Fitting a nanobody to a charged, loop-rich site on signal peptidase I

This site on signal peptidase I offers a binder little continuous hydrophobic surface. It is built mostly from loops, where arginines and acidic residues lie alongside glycines, a methionine and a tyrosine. Charged groups are already well solvated by water, so a binder has to repay the cost of covering them through close fit and suitable polar partners.

The target sequence was: MRRQLLWTAAAAAAPVLAATALTWARRHFSVVTIAGGSMAPTYQDGDRVLVRRTDVRSLRAGDVVVIEEPRSGDQGGEVARSDVHQPATREWMIKRILALPGEPVPRADVPALATAPGEVVPRGCVVVVGDAGRRSYDSKQAGYFSLDRVLGVAVRPMRAN

The starting nanobody, a VHH of 124 residues, was: QVQLVESGGGLVQAGGSLRLSCAASRRDFSILVMAWFRQAPGKEREFVAKIGVYDGKTTYGDSVKGRFTISRDKGKNTVYLQMDSLKPEDTAVYYCAANEDYWWDGSSDEVDYWGQGTQVTVSS

This is the structural model for those sequences.
Amino acid sequence: MRRQLLWTAAAAAAPVLAATALTWARRHFSVVTIAGGSMAPTYQDGDRVLVRRTDVRSLRAGDVVVIEEPRSGDQGGEVARSDVHQPATREWMIKRILALPGEPVPRADVPALATAPGEVVPRGCVVVVGDAGRRSYDSKQAGYFSLDRVLGVAVRPMRAN
Amino acid sequence: QVQLVESGGGLVQAGGSLRLSCAASRRDFSILVMAWFRQAPGKEREFVAKIGVYDGKTTYGDSVKGRFTISRDKGKNTVYLQMDSLKPEDTAVYYCAANEDYWWDGSSDEVDYWGQGTQVTVSS
Repeated sequence: MRRQLLWTAAAAAAPVLAATALTWARRHFSVVTIAGGSMAPTYQDGDRVLVRRTDVRSLRAGDVVVIEEPRSGDQGGEVARSDVHQPATREWMIKRILALPGEPVPRADVPALATAPGEVVPRGCVVVVGDAGRRSYDSKQAGYFSLDRVLGVAVRPMRAN
Repeated sequence: QVQLVESGGGLVQAGGSLRLSCAASRRDFSILVMAWFRQAPGKEREFVAKIGVYDGKTTYGDSVKGRFTISRDKGKNTVYLQMDSLKPEDTAVYYCAANEDYWWDGSSDEVDYWGQGTQVTVSS
């Protein structure tokens, strides 16, 4: 009797734990397909990249991030918050963080910031660049991007040859 | 492969106006600049105008500045050329062009993609 109850409880917990893990994974990760060559050679057109959703406070210079292209008329409070990413309705960029708030403004590497006021990147701002250099539209032309537009960090496990 | 398709060419009287369109066959996020060139018979292909796909920054050739306006669709795969105060010397085949390099200076030697062209004829 008690062994059967223990087996029954163990058998019932496994599906619940699996469903909880799947729900957690769906909330914390996205898969995106790279379009274009702005991150070449690190990422190529057509590559699939696992993106971990993250808090902006955990970002580091050198992280590869997925960042939302600014929408016309965005007023901060207008942004629709969705737990599910829908690629057909959003314009996403993938870029490398060059500088974060409180870090020195990278004037030499970022022409659009050459005459920017202040010694450090302002709060709420981020400097991003594509690995493809001149073939990337990023902070080199646009200056600061908004930190609140960062979706997450690209997870890139090291591959065996 | 992106294909560029021009439309809106035709015959127009001097002093008139014409609007050209250029559509990419699909949205290509690697295209950073779109432009118009023209080639009159017996002449080299001439830069007309370019526009940044993402920032809308425009540059014009000296011969068309003040008369022609380049613009883009917010969907970012179509550009337009509004041609006003047309002159007989504006008669040419007009070519759409695209470039993946934002810093491209408008040289025809470094164009990444060309359209097939549309004829514009300005009668006196």

Numbering runs sequentially along each chain and follows no antibody scheme. The structures and binding effects described here, however plausible, were computed and not measured. Each trial was made on the current lead, the best design up to that point, and compared with it.

The first trial was L32P/Y102W. In the starting nanobody, L32 of CDR1 lay against the target's R135, S136 and Y137, while Y102 of CDR3 rested on target Y137 and Q141. The variant was expected to be a weaker binder, and it could not be placed reliably on the target. Proline restricts the backbone and tryptophan needs more room than tyrosine, so either change could have been responsible.

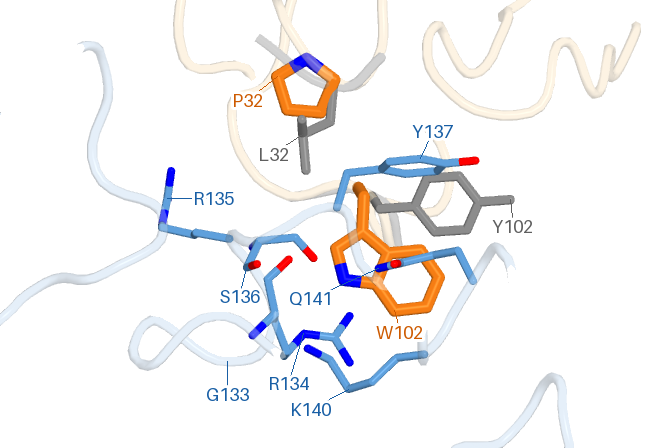
L32P/Y102W laid onto the earlier pose near target R135, S136, Y137 and Q141, with old side chains in gray, new ones in orange and target residues in blue. These views use one predicted model apiece and draw its polar contacts as dashes; only those that persist from model to model count as bonds in the text.

The second trial, L32V, shortened the same leucine beside target R135, S136 and Y137. A weaker binder was again expected, with no dependable binding geometry. Valine is hydrophobic too, but it branches nearer the backbone and probably could not reach as far across this target loop.

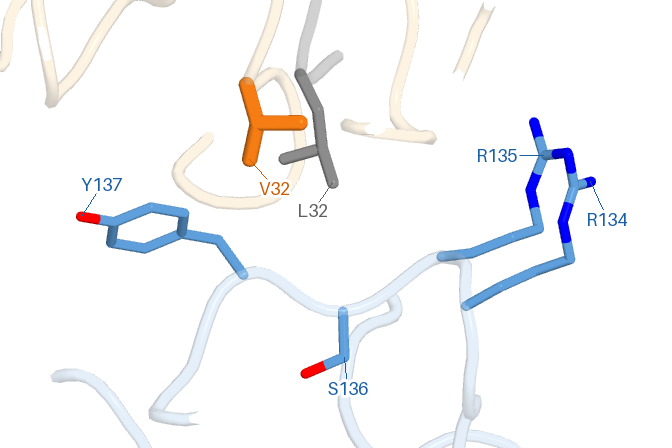
L32V beside target R134, R135, S136 and Y137.

In the third trial, F29A removed a CDR1 ring that lay against target A35. This design was expected to be a stronger binder and became the current lead. The alanine only grazed A35, so added contact did not explain the gain. The ring may have been too bulky to sit comfortably there.

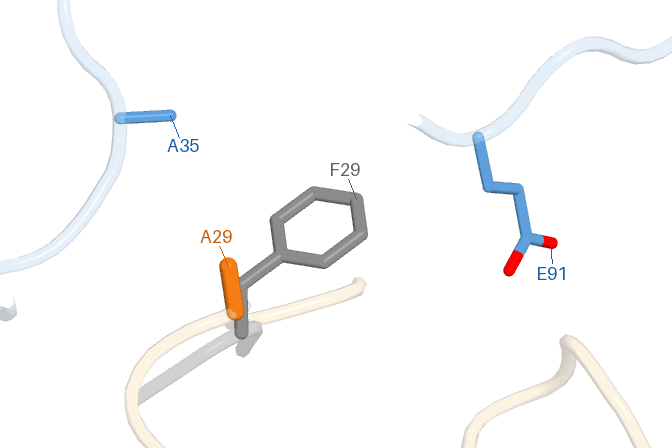
F29A with target A35 and E91.

The fourth trial, E100L, replaced a CDR3 glutamate that lay along target R135 and formed a salt bridge with it. Binding was expected to be about the same, and the change was not kept. Leucine gave up the salt bridge but stayed against R135, suggesting that nonpolar contact with the arginine was worth about as much as the charge pair.

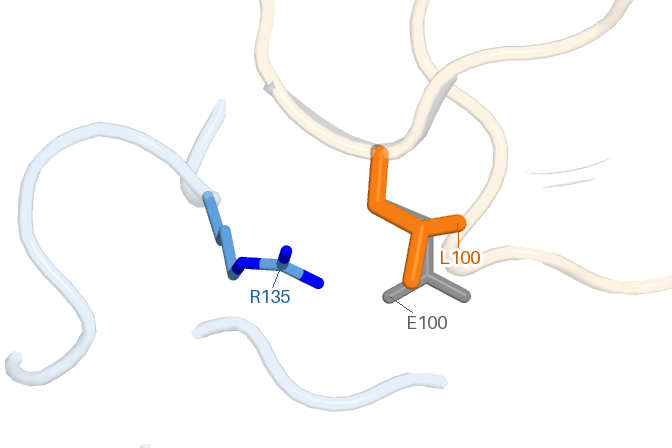
E100L next to target R135.

The fifth trial combined L32F/D55N. The leucine met target R135, S136 and Y137, and D55 of CDR2 also touched Y137. The result was expected to be a much weaker binder, and its position on the target was uncertain. A rigid ring might have crowded the loop, or the aspartate's charge might have mattered, but the trial could not separate the two.

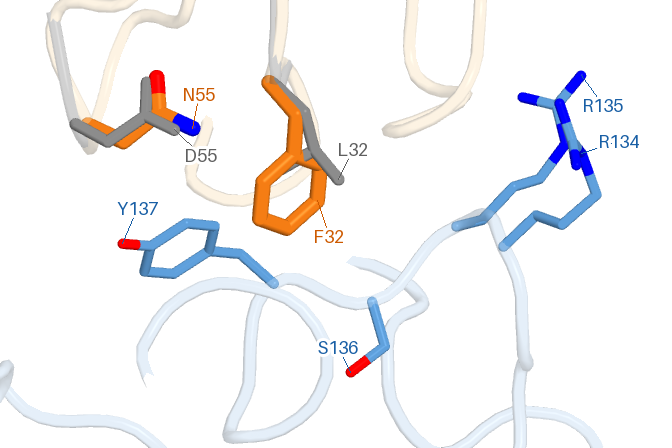
L32F/D55N laid onto the earlier pose, with target R134 through Y137.

Y54N/Y102S, the sixth trial, exchanged two tyrosines for small polar residues. Y54 of CDR2 had contacted target E69, M93 and Y137, and Y102 had covered target Y137 and Q141. The expectation was a far weaker binder, for which no convincing complex emerged. Taking both rings away from Y137 plausibly removed too much buried surface.

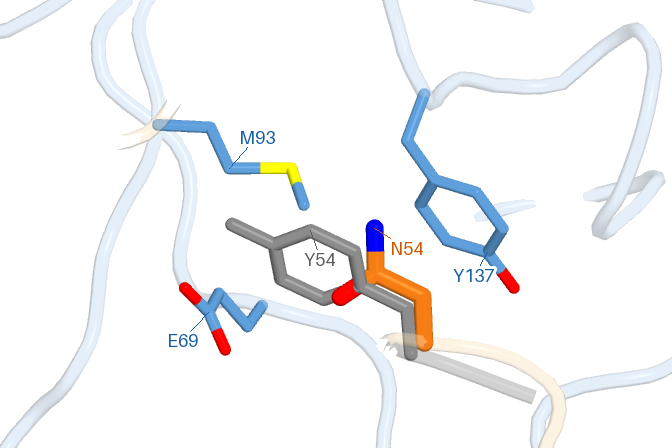
Y54N, with the variant laid onto the earlier pose, near target E69, M93 and Y137.

The seventh trial was S30V, at a CDR1 serine that only brushed target G36 and G37. This variant was expected to be a much weaker binder and had no well-defined placement. So light a contact hardly accounted for so large a loss. One possibility is that valine's branched, nonpolar side chain fitted poorly against the exposed backbone of the glycines.

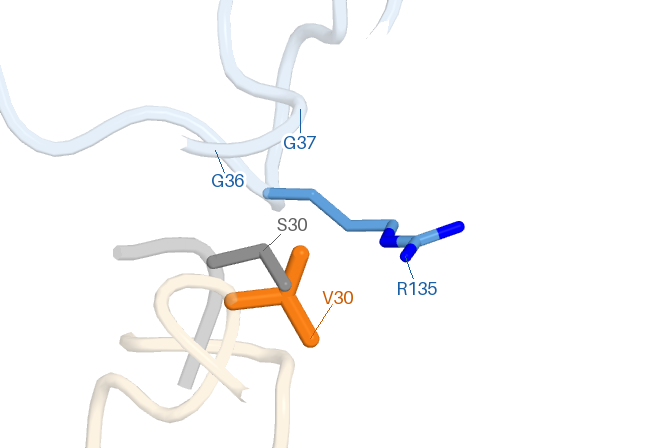
S30V with target G36, G37 and R135.

In the eighth trial, Y54H put a smaller ring where the tyrosine had met target E69, M93 and Y137. A stronger binder was expected, and Y54H joined F29A in the current lead. The histidine lost M93, stayed against E69 and Y137, and formed a hydrogen bond to E69. The nanobody also shifted, so that its framework K74 gained a salt bridge to E69 and its CDR3 W103 reached target K140. Histidine probably suited this spot by offering both a ring face and a polar nitrogen, though the repositioning may have contributed.

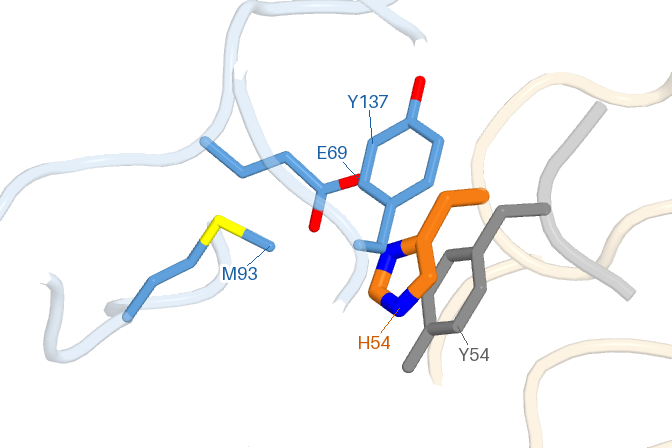
Y54H among target E69, M93 and Y137.

The ninth trial, D101E/Y102H, altered neighbours in CDR3. D101 lay against target R134 in a salt bridge, and Y102 sat on target Y137 and Q141. Together the changes were expected to give a weaker binder. Both new residues kept those partners, but the nanobody moved. Its S30 lost a hydrogen bond that the current lead made to the backbone of target G37, its L32 left R135, and its W103 left R134. The cost seemed to lie in these losses elsewhere and could not be assigned to either change.

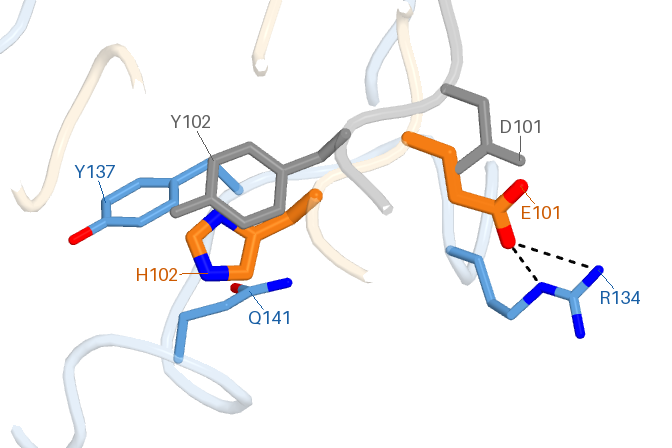
D101E/Y102H with target R134, Y137 and Q141.

For the tenth trial, Y102R/D112N replaced the tyrosine over target Y137 and Q141, along with a CDR3 aspartate that formed a salt bridge with target R135. The design was expected to be a far weaker binder, and its contacts could not be read with confidence. Both changes made CDR3 more positive near target R134 and R135, so repulsion was a reasonable suspect, as was the missing ring.

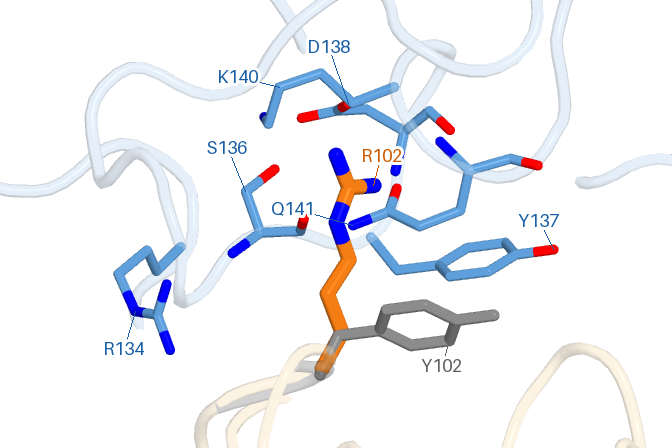
Y102R, with the variant laid onto the earlier pose, near target R134, Y137, K140 and Q141.

The eleventh trial, A29I, enlarged the alanine that sat against target A35 in the current lead. It was expected to make a weaker binder. Isoleucine found no consistent contact with the target, and the nanobody's L32 came away from target S136. Since alanine had also outperformed phenylalanine, a small residue here probably let CDR1 settle more easily.

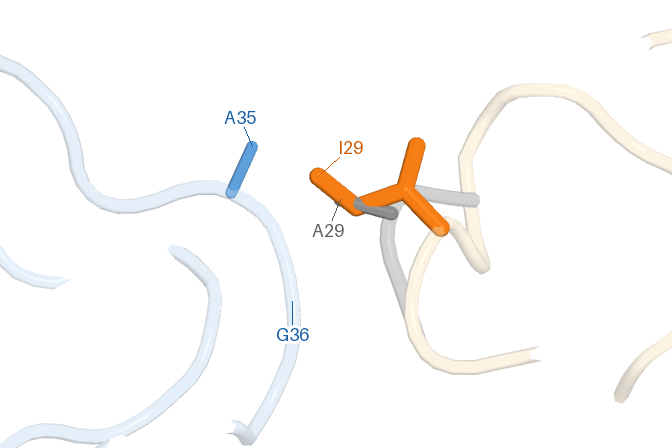
A29I near target A35 and G36.

The twelfth trial was S30R/E100L. The serine was hydrogen-bonded to the backbone of target G37, and the glutamate was paired with target R135. This combination was expected to be a stronger binder, and both changes entered the current lead. R30 lay against target G36 and D45, and L100 stayed on R135, although the nanobody's L32 lost touch with Y137. Unlike valine, arginine is slender near the backbone, and it could plausibly pass the glycines and bring a positive charge toward D45. The earlier neutral result for E100L pointed toward S30R as the source of the gain, but that result came from a different lead and S30R was never tried alone.

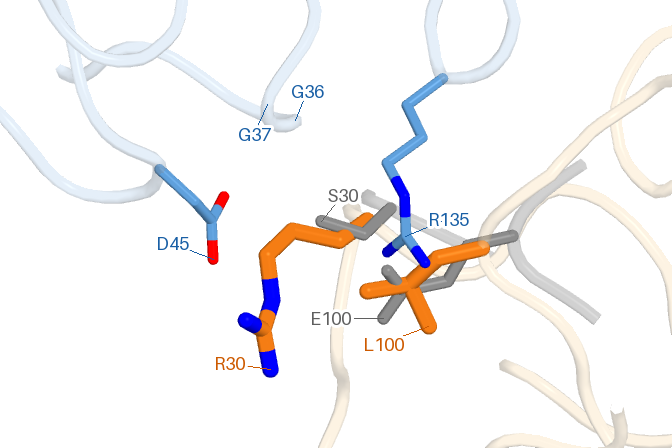
S30R/E100L with target G36, G37, D45 and R135.

In the thirteenth trial, L32S put a small polar residue in place of the leucine, which by then contacted target R135 and S136. A much weaker binder was expected, with no trustworthy placement. Taken with the valine result, this suggested that the position needed both the reach and the nonpolar bulk of leucine.

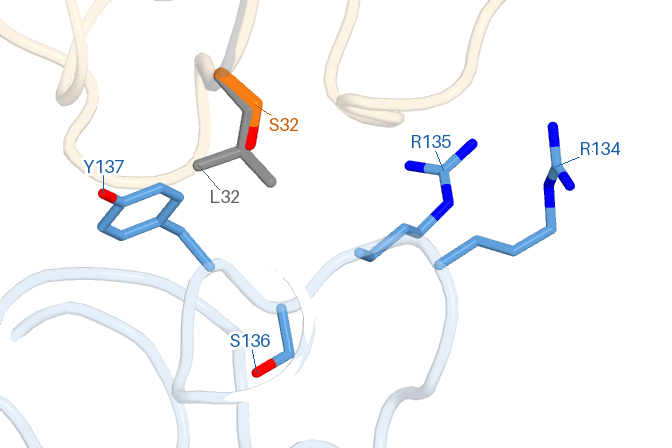
L32S laid onto the earlier pose beside target R134 through Y137.

The fourteenth trial made Y102S by itself. The tyrosine ring lay on target Y137 and Q141, and its backbone was hydrogen-bonded to that of target R134. The serine variant was expected to be a far weaker binder. Yet it kept the backbone bond and added hydrogen bonds to Q141 and to the backbone of R134 and S136, while the nanobody's W103 gained contact with target P111. Such bonds largely replace ones already made with water, and they apparently could not make up for the ring's packing.

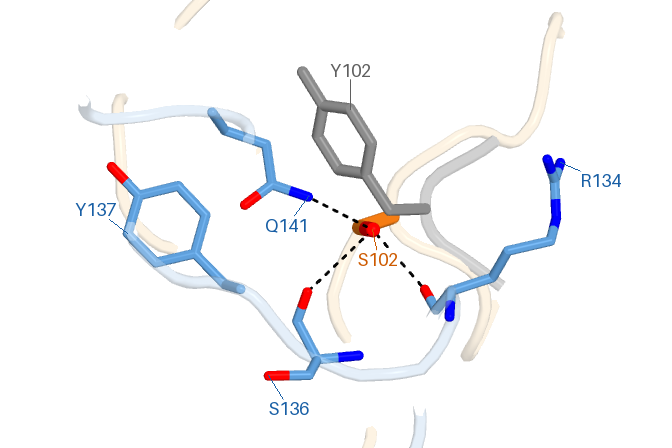
Y102S with target R134, S136, Y137 and Q141.

Y102N, the fifteenth trial, substituted an amide for the same ring over target Y137 and Q141. It too was expected to be a much weaker binder, and no reliable arrangement of the complex was found. Asparagine was probably too short and polar to cover that surface.

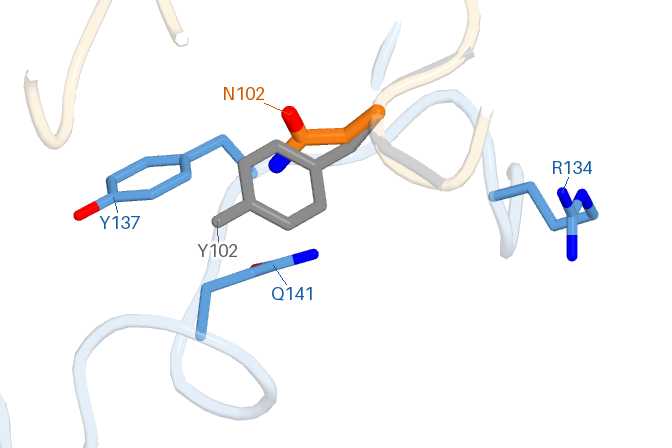
Y102N laid onto the earlier pose near target R134, Y137 and Q141.

The sixteenth trial, Y102H, placed a smaller aromatic ring where the tyrosine met target Y137 and Q141. The expected result was a much weaker binder. Histidine retained both contacts and the backbone bond to target R134, so the contacts alone did not explain the loss. Its smaller, more polar ring may have covered the same partners less effectively.

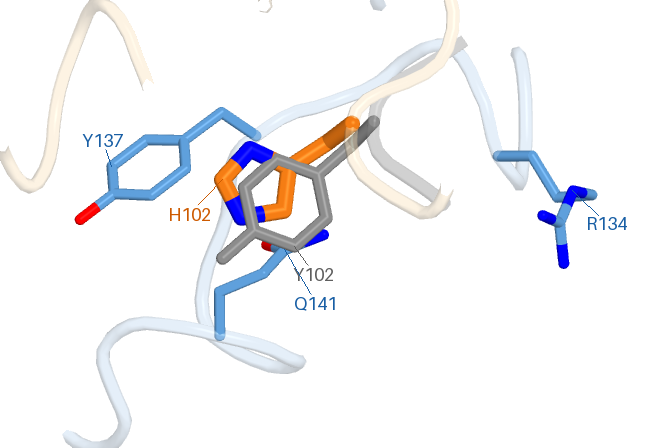
Y102H with target R134, Y137 and Q141.

The best design overall came from the twelfth trial and carried F29A/S30R/Y54H/E100L. It was expected to be a much stronger binder than the starting nanobody, although its interface was modelled with only moderate confidence.

Its sequence was: QVQLVESGGGLVQAGGSLRLSCAASRRDARILVMAWFRQAPGKEREFVAKIGVHDGKTTYGDSVKGRFTISRDKGKNTVYLQMDSLKPEDTAVYYCAANLDYWWDGSSDEVDYWGQGTQVTVSS

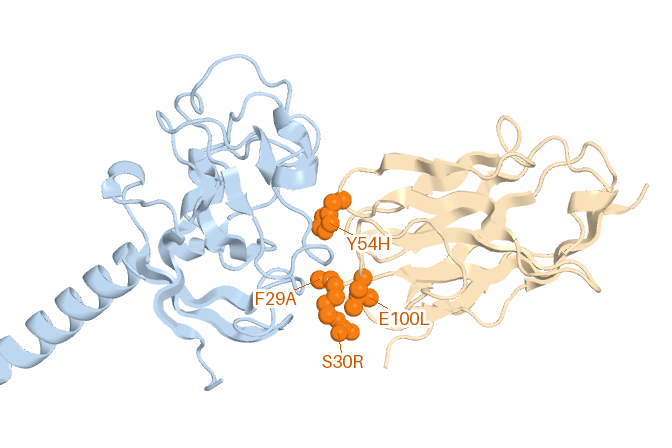
The final complex, with the target in pale blue, the nanobody in pale orange and the side chains of F29A/S30R/Y54H/E100L as orange spheres.

The predictions favored a binder that covered the target stretch from R134 to Q141 with well-fitted side chains. Leucine at binder position 32 and tyrosine at 102 appeared to carry this interface, since every variant that altered either fared worse. Around them, binder D101 and D112 paired with target R134 and R135, W103 lay against target R134, K140 and Q141, and farther off R27 paired with target E91, though none of these was tested alone. Binder position 100 accepted either glutamate or leucine against R135.

Elsewhere on the binder, the predictions favored a small residue at 29 next to target A35 and a histidine at 54, able to touch target Y137 while hydrogen-bonding to E69. Arginine at 30, reaching toward target D45, was favored at least in company with leucine at 100. They argued against bulk at 29, valine at 30, shorter side chains at 32 and, less certainly, a more positive CDR3 facing the target's arginines. They also consistently disfavored trading the tyrosine at 102 for a smaller polar residue, even one that made more hydrogen bonds.